Interviewer: What is the starting design, and how does it sit on its target?

The target, a NUDIX hydrolase from Pelagibacterium: MKPDACSIALFHNLSVFIIQRRYEPFRGLWTLPGGRIEAGESPSECVTRELFEETGFLIEMPRHVLTETIGKGDKRFKLAVFAAIHPFRAPLPSDEIMAWDWTEPDHFAGLETTPNLGKIVRACAAHLEMYDGDL

The starting minibinder, 71 residues long: MEEKKEAIEELADIASAALKKINDEDDFPELLQKVLERLRKIGADREEVRIVWKALMAIKKEKKARREREQ

Here is the predicted structure of the unmutated complex.
């Protein structure tokens, strides 16, 4: 399967790093950092590059968790989702980021998010074995 | 602008030299964060940031390869 785009859930304890998009697609919605994969770029290289470009954060070994088809019909694209642990830190945000936060997924209900954000983030957390659900 | 491009090139050269001197890979993130901060202040756009990123990653990759050859 060849994904079209990538994103990453960065965790510090129970919190995940999210951004509010300034531009389309999903303008104004909260989501994971990421972007489209360039020609000749692996999904892992893409997510590492996009994260740095958007936030200044560095990761070396993101773990691929799942790939999900987003949208319908001719506008469908495949999104590879990665996860990693990262120190709690403020980003150096690019102009593409309207706002950012480190927050617990339980707080997503109060936010306007991209579809399935909570489901995706919980899958990422389970994949990293960060939490076993008793919390 | 010509002055912006010259400032970015100078920063890239300085950062490359500094990166080559790092012995502890734990120091890479701090260096790269400082480079990004400076690029933002210069007004570098996303493509310009990407170019500098790629240059620095090439150096990091070469340092790793050299270390592995030396075991």
């Amino acid at each position: 399967m060849k994904p079209d785009a990538c994103s990453i859930a960065l965790f510090h304890n129970l919190s995940v790093f999210i951004i509010q998009r300034r531009y389309e697609p999903f303008r104004g919605l909260w989501t994971l950092p990421g972007g489209r994969i360039e020609a000749g770029e692996s999904p892992s290289e893409c997510v590492t590059r996009e994260l740095f470009e958007e936030t200044g954060f560095l990761i070396e070994m993101p773990r691929h968790v799942l790939t999900e088809t987003i949208g319908k019909g001719d506008k469908r694209f495949k999104l590879a989702v990665f996860a990693a642990i990262h120190p709690f830190r403020a980003p150096l945000p690019s102009d593409e980021i309207m706002a950012w936060d480190w927050t617990e997924p339980d707080h997503f209900a109060g936010l306007e998010t991209t579809p399935n954000l909570g489901k995706i983030v919980r899958a990422c957390a389970a994949h990293l074995e960060m939490y076993d659900g008793d919390l | 602008m010509e002055e912006k491009k010259e400032a970015i090139e100078e920063l890239a050269d300085i950062a490359s030299a500094a990166l080559k001197k790092i012995n502890d890979e734990d120091d890479f993130p701090e260096l790269l964060q400082k480079v990004l901060e400076r690029l933002r202040k210069i007004g570098a756009d996303r493509e310009e940031v990407r170019i500098v990123w790629k240059a620095l990653m090439a150096i990091k990759k070469e340092k790793k390869a050299r270390r592995e050859r030396e075991q």

Designer: It binds through its second and third helices in the model. Binder L32, L36 and W53 gather around target F52, with target L58 and L92 extending that hydrophobic surface. Binder R40 hydrogen-bonds to the target's backbone, while binder R46 and R50 pair with a cluster of glutamates. All structures and outcomes here are computed, so each verdict reflects a prediction and not a measurement.

Interviewer: What does the substitution E37G do?

Designer: The modelled interface is essentially unchanged, so the starting design remains the incumbent. Binder E37, on helix 2, rests against target L92, which glycine only grazes. That contact seems dispensable.

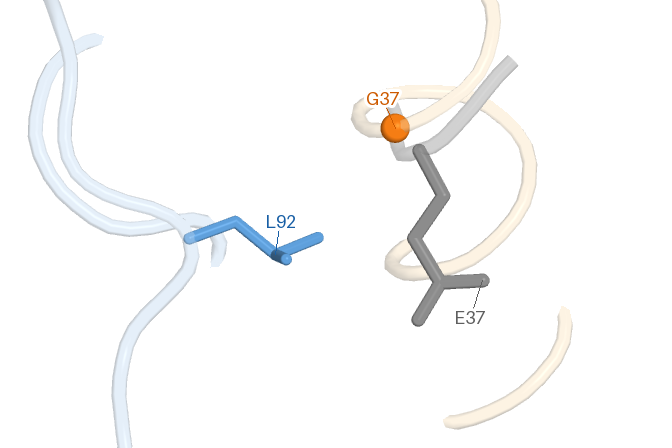
E37G beside target L92, with the old side chain in gray, the new one in orange and target residues in blue. In every panel, a dashed line is a polar contact in that particular model; the discussion ignores those that don't recur across predictions.

Interviewer: And L36H?

Designer: A predicted loss, and it is dropped. Binder L36, on helix 2, lies against target F52 and L92, whereas the histidine candidate has no reliable placement. A polar ring probably suits that greasy spot poorly.

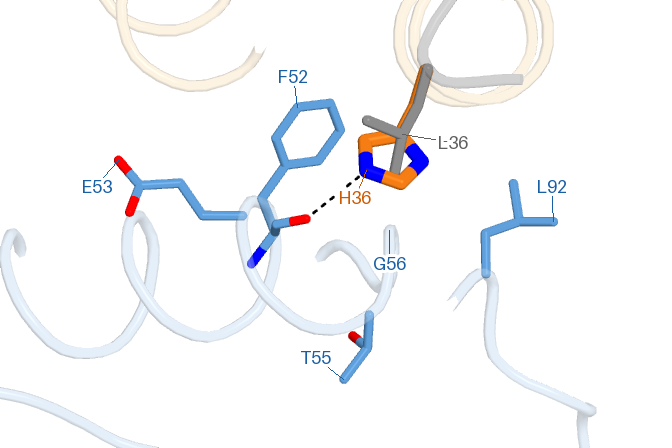
L36H with target F52, E53, T55, G56 and L92.

Interviewer: What about F28A?

Designer: The prediction hardly moves, and the incumbent stays. Binder F28, on helix 2, only brushes target L58, and alanine makes no lasting contact. The ring apparently contributes little at this stage.

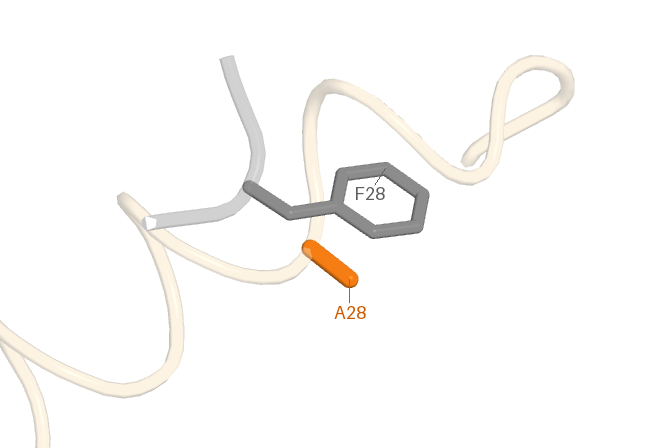
F28A, with no target residue near enough to draw.

Interviewer: How does R50Y fare?

Designer: It is predicted to impair binding and is not kept. Binder R50, on helix 3, forms salt bridges with target E38 and E53 and lies along target R49, despite their like charges. With tyrosine the pose becomes uncertain, plausibly because a neutral ring cannot replace those bridges.

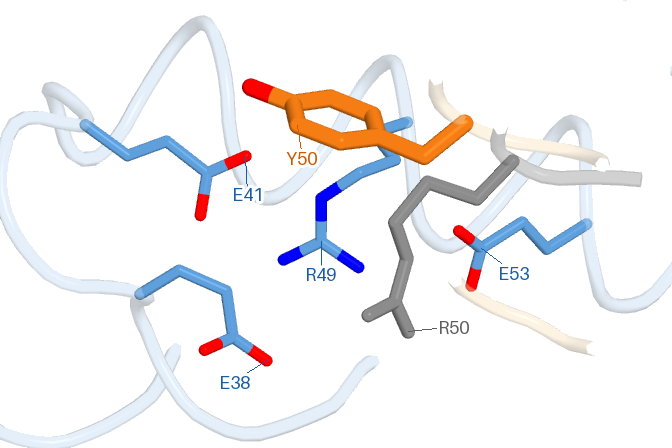
R50Y with target E38, E41, R49 and E53.

Interviewer: And L32M?

Designer: The modelled interface improves, making this candidate the incumbent. On binder helix 2, methionine meets target F52 and L58 just as leucine does. The partners alone don't explain the gain, though a flexible, unbranched chain may fit between them more comfortably.

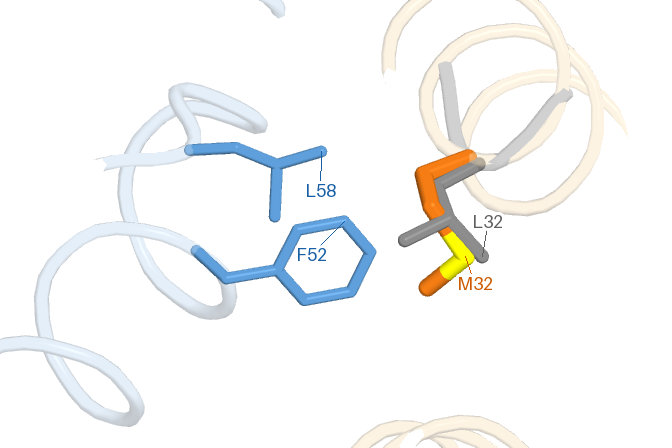
L32M with target F52 and L58.

Interviewer: What does R50Y do with M32 in place?

Designer: Again the modelled interface deteriorates, so the arginine stays. It still bridges to target E38 and E53, and the tyrosine candidate still lacks a dependable pose. The apparent need for charge here persists.

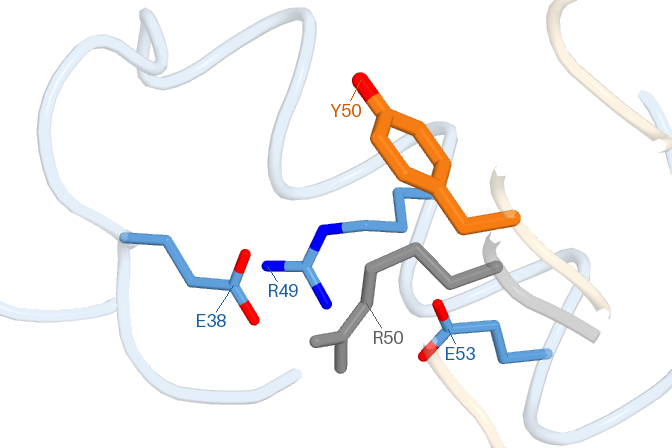
R50Y with target E38, R49 and E53.

Interviewer: What comes of K54R?

Designer: A predicted gain, which joins M32 in the incumbent. Binder K54, on helix 3, pairs with target E38. Arginine reaches both E38 and E41, although it also approaches the positive target R49. Its broader charged group may be better at spanning two carboxylates.

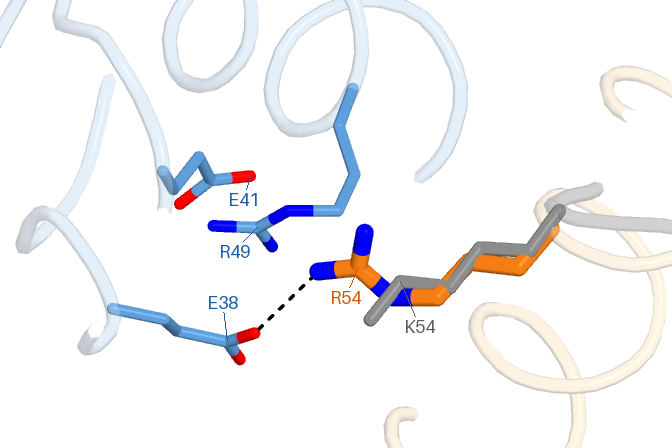
K54R with target E38, E41 and R49.

Interviewer: And E25Q?

Designer: It is predicted to impair binding, so it is set aside. Neither side chain at this position on binder helix 2 keeps hold of the target, and the contacts offer no explanation.

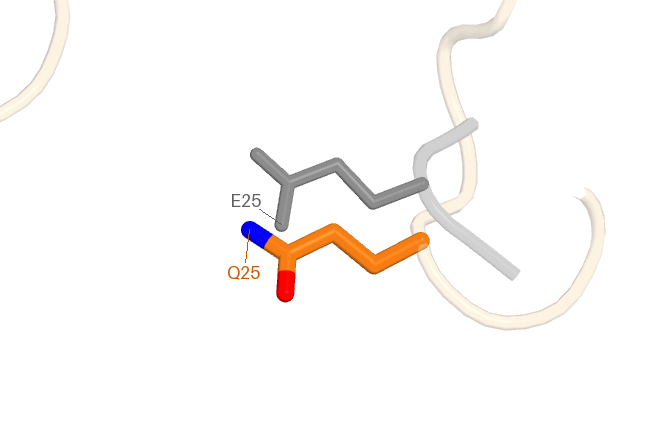
E25Q, with no target residue within drawing range.

Interviewer: How about V49A?

Designer: A large predicted loss, and the valine stays. Binder V49, on helix 3, sits against target E53, and with alanine no trustworthy pose emerges. Valine's bulk may support the interface or the binder's own helix packing.

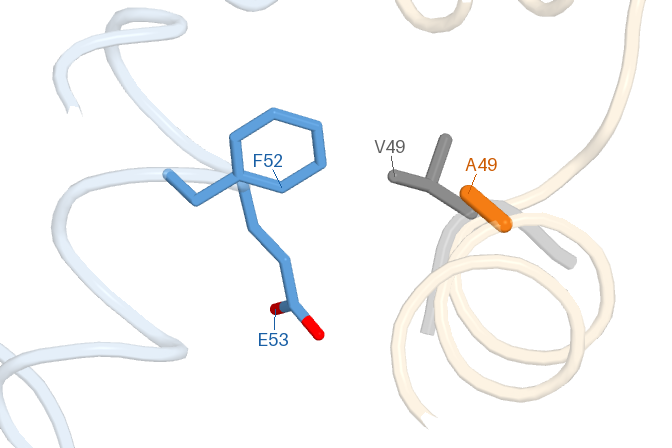
V49A with target F52 and E53.

Interviewer: What happens with M32I?

Designer: The modelled interface deteriorates sharply, and M32 is retained. Methionine nestles against target F52 and L58, while the isoleucine candidate cannot be placed with confidence. Since leucine also works here, hydrophobicity alone seems insufficient. Isoleucine branches right beside the backbone, which may be the wrong shape.

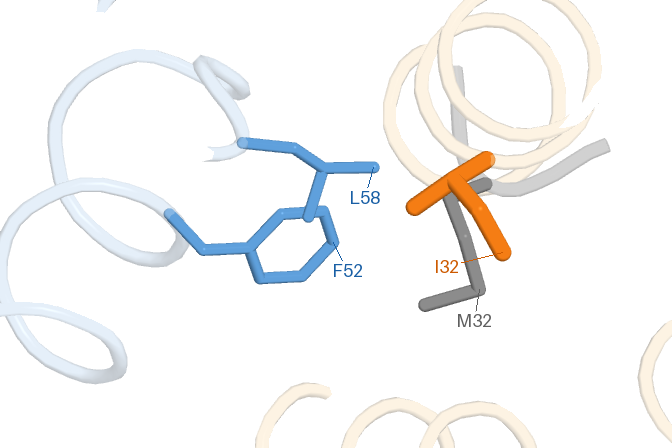
M32I with target F52 and L58.

Interviewer: And R40G?

Designer: It is predicted to impair binding severely and is discarded. Binder R40, on helix 2, hydrogen-bonds to the backbone of target E53 and L92 and leans on S94. The glycine candidate has no settled pose. It probably loses an anchor, and glycine may also loosen the helix.

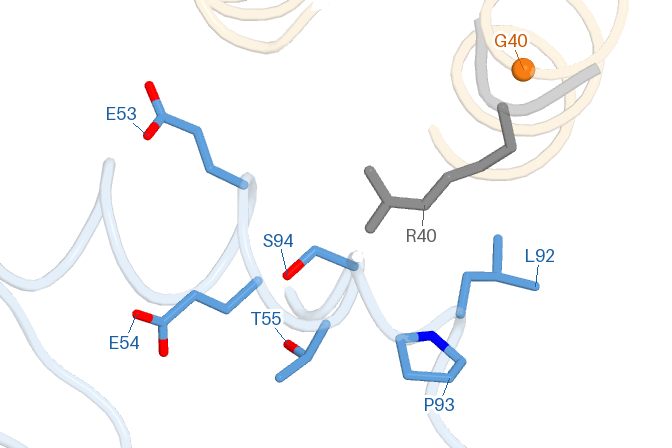
R40G with target E53, E54, T55, L92, P93 and S94.

Interviewer: What does K60L give?

Designer: A large predicted loss, so the incumbent stands. Binder K60, on helix 3, forms a salt bridge with target E60. Leucine touches target L58 and E60 but cannot pair charges.

Other contacts shift too. Binder P29 moves from target L58 to R89, and binder Q33 gains contacts with target T55 and G56. Binder E37 loses target L92, and binder V49 loses target E53. The bridge may help hold the binder in register.

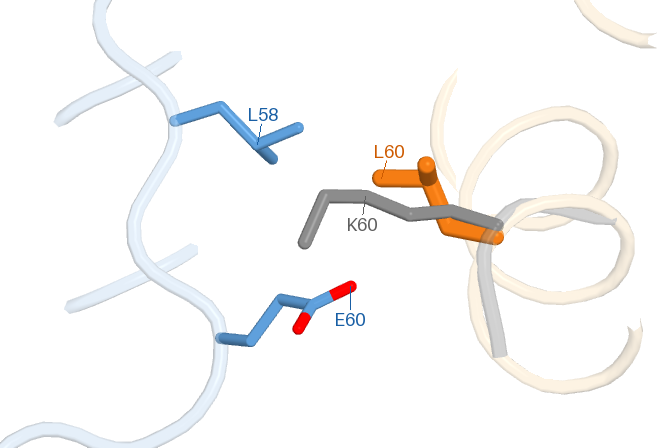
K60L with target L58 and E60, the old binder laid onto the new pose.

Interviewer: And R40M?

Designer: Here the modelled interface deteriorates greatly, and R40 stays. Methionine merely skims target L92 and P93, without arginine's backbone hydrogen bonds, and binder V49 loses target E53. Methionine is long and favors helices, so this result and the glycine one together point to arginine's hydrogen-bonding tip as what matters.

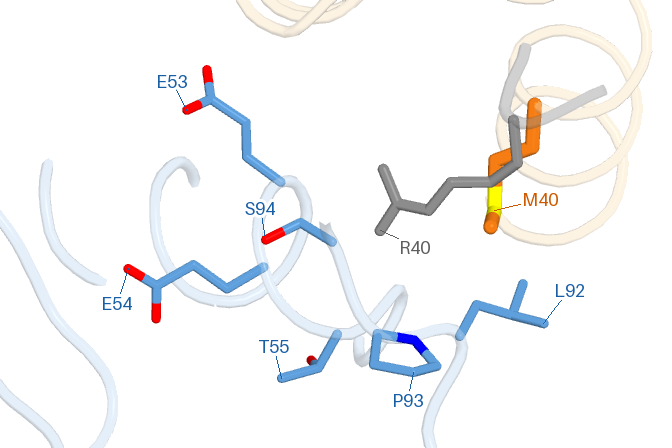
R40M with target E53, E54, T55, L92, P93 and S94.

Interviewer: What about Q33Y?

Designer: It is predicted to improve binding and is carried forward with M32 and R54. In the incumbent, binder Q33 on helix 2 only brushes target G56 and L92. Tyrosine lies against target G56, F57, R89 and L92 and hydrogen-bonds to the backbone of A90. It seems to fill an underused space between two loops.

Binder E30 also gains a salt bridge with target R89, and binder L36 reaches target G56. In exchange, binder M32 loses target L58 and binder R54 loses target E41.

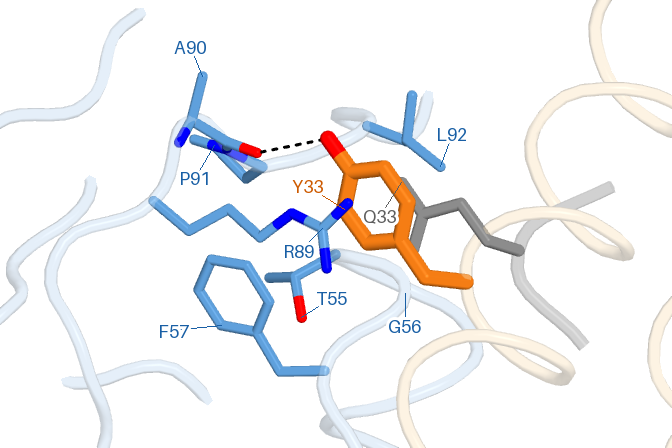
Q33Y with target T55, G56, F57, R89, A90, P91 and L92.

Interviewer: How does R50F turn out?

Designer: A steep predicted loss, and it is rejected. The salt bridges to target E38 and E53 depend on arginine's charge, and phenylalanine leaves the pose unresolved. As with tyrosine, a neutral ring seems ill suited to these acidic neighbors.

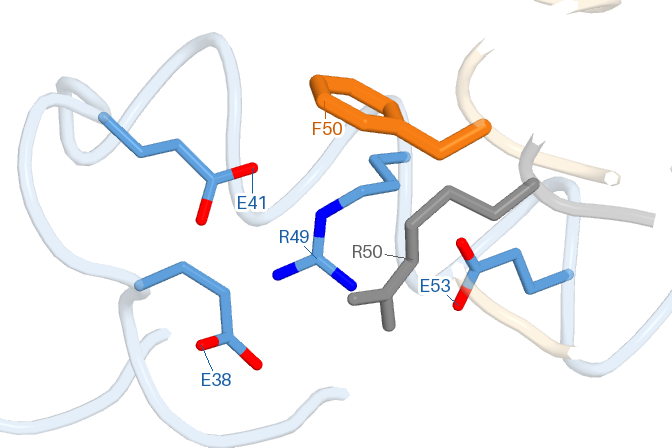
R50F with target E38, E41, R49 and E53.

Interviewer: And W53Y?

Designer: The modelled interface improves, and this becomes the incumbent. Binder W53, on helix 3, touches target T48, R49, F52 and L58, while tyrosine keeps only R49 and F52. Binder M32 regains target L58 as binder P29 loses it. Perhaps the smaller ring lets the methionine settle in. Touching more residues does not necessarily mean fitting better.

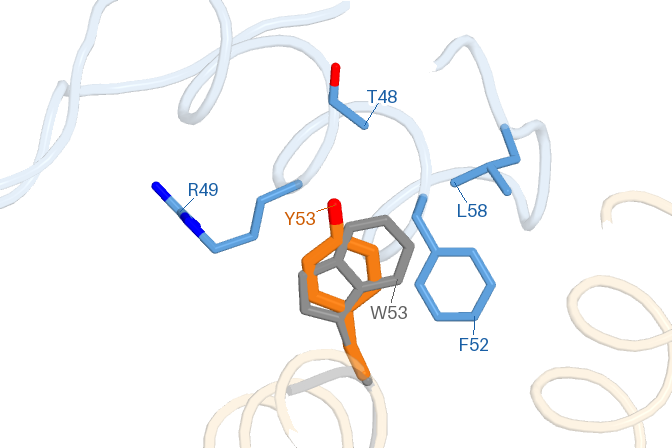
W53Y with target T48, R49, F52 and L58.

Interviewer: What does E25Q do on this incumbent?

Designer: There is no appreciable predicted change, and E25 stays. Neither residue makes a stable target contact. The earlier loss therefore may depend on the background, or may reflect variation between predictions.

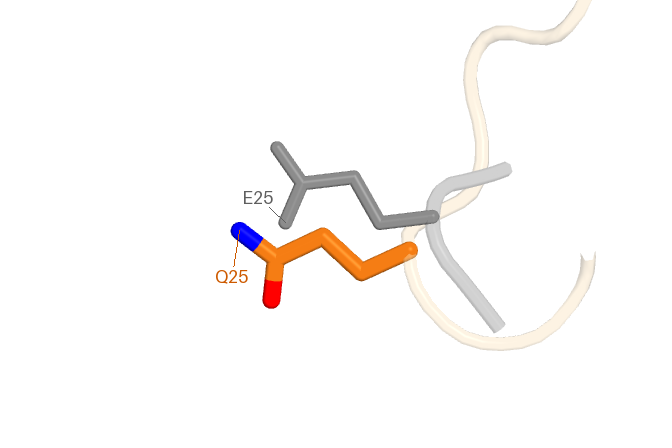
E25Q, with no target residue close enough to show.

Interviewer: Which design is best overall?

Designer: The one carrying L32M+Q33Y+W53Y+K54R. Its modelled interface is confident and greatly improved over the start.

Its sequence: MEEKKEAIEELADIASAALKKINDEDDFPELMYKVLERLRKIGADREEVRIVYRALMAIKKEKKARREREQ

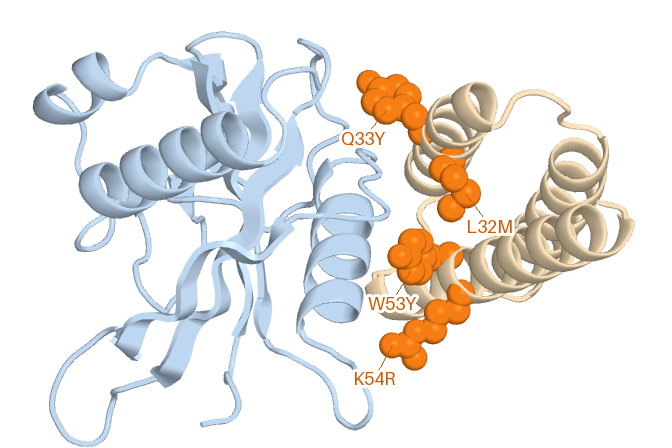
The final complex, with the target in pale blue, the binder in pale orange and side chains that differ from the start as orange spheres.

Interviewer: So what does this target want from a binder?

Designer: The predictions favor a well-fitted hydrophobic center around target F52, L58 and L92. That means methionine at binder position 32, leucine at 36 and tyrosine at 53, with valine kept at 49. Tyrosine at binder position 33 adds packing and a backbone hydrogen bond in the neighboring loops.

Around that center they favor positive side chains: binder R40 for the target backbone, R50 for target E38 and E53, and K60 for target E60. Binder R46 pairs with target E50, E53, E54 and E96, though no candidate tests it. Arginine is also favored at binder position 54, but its salt bridges are absent from the final model, so its role is less certain.

They disfavor isoleucine at binder position 32, histidine at 36 and alanine at 49, along with every neutral replacement tried at 40, 50 and 60. Binder positions 28 and 37 look more forgiving, although F28 does rest on target L58 and E60 in the final model.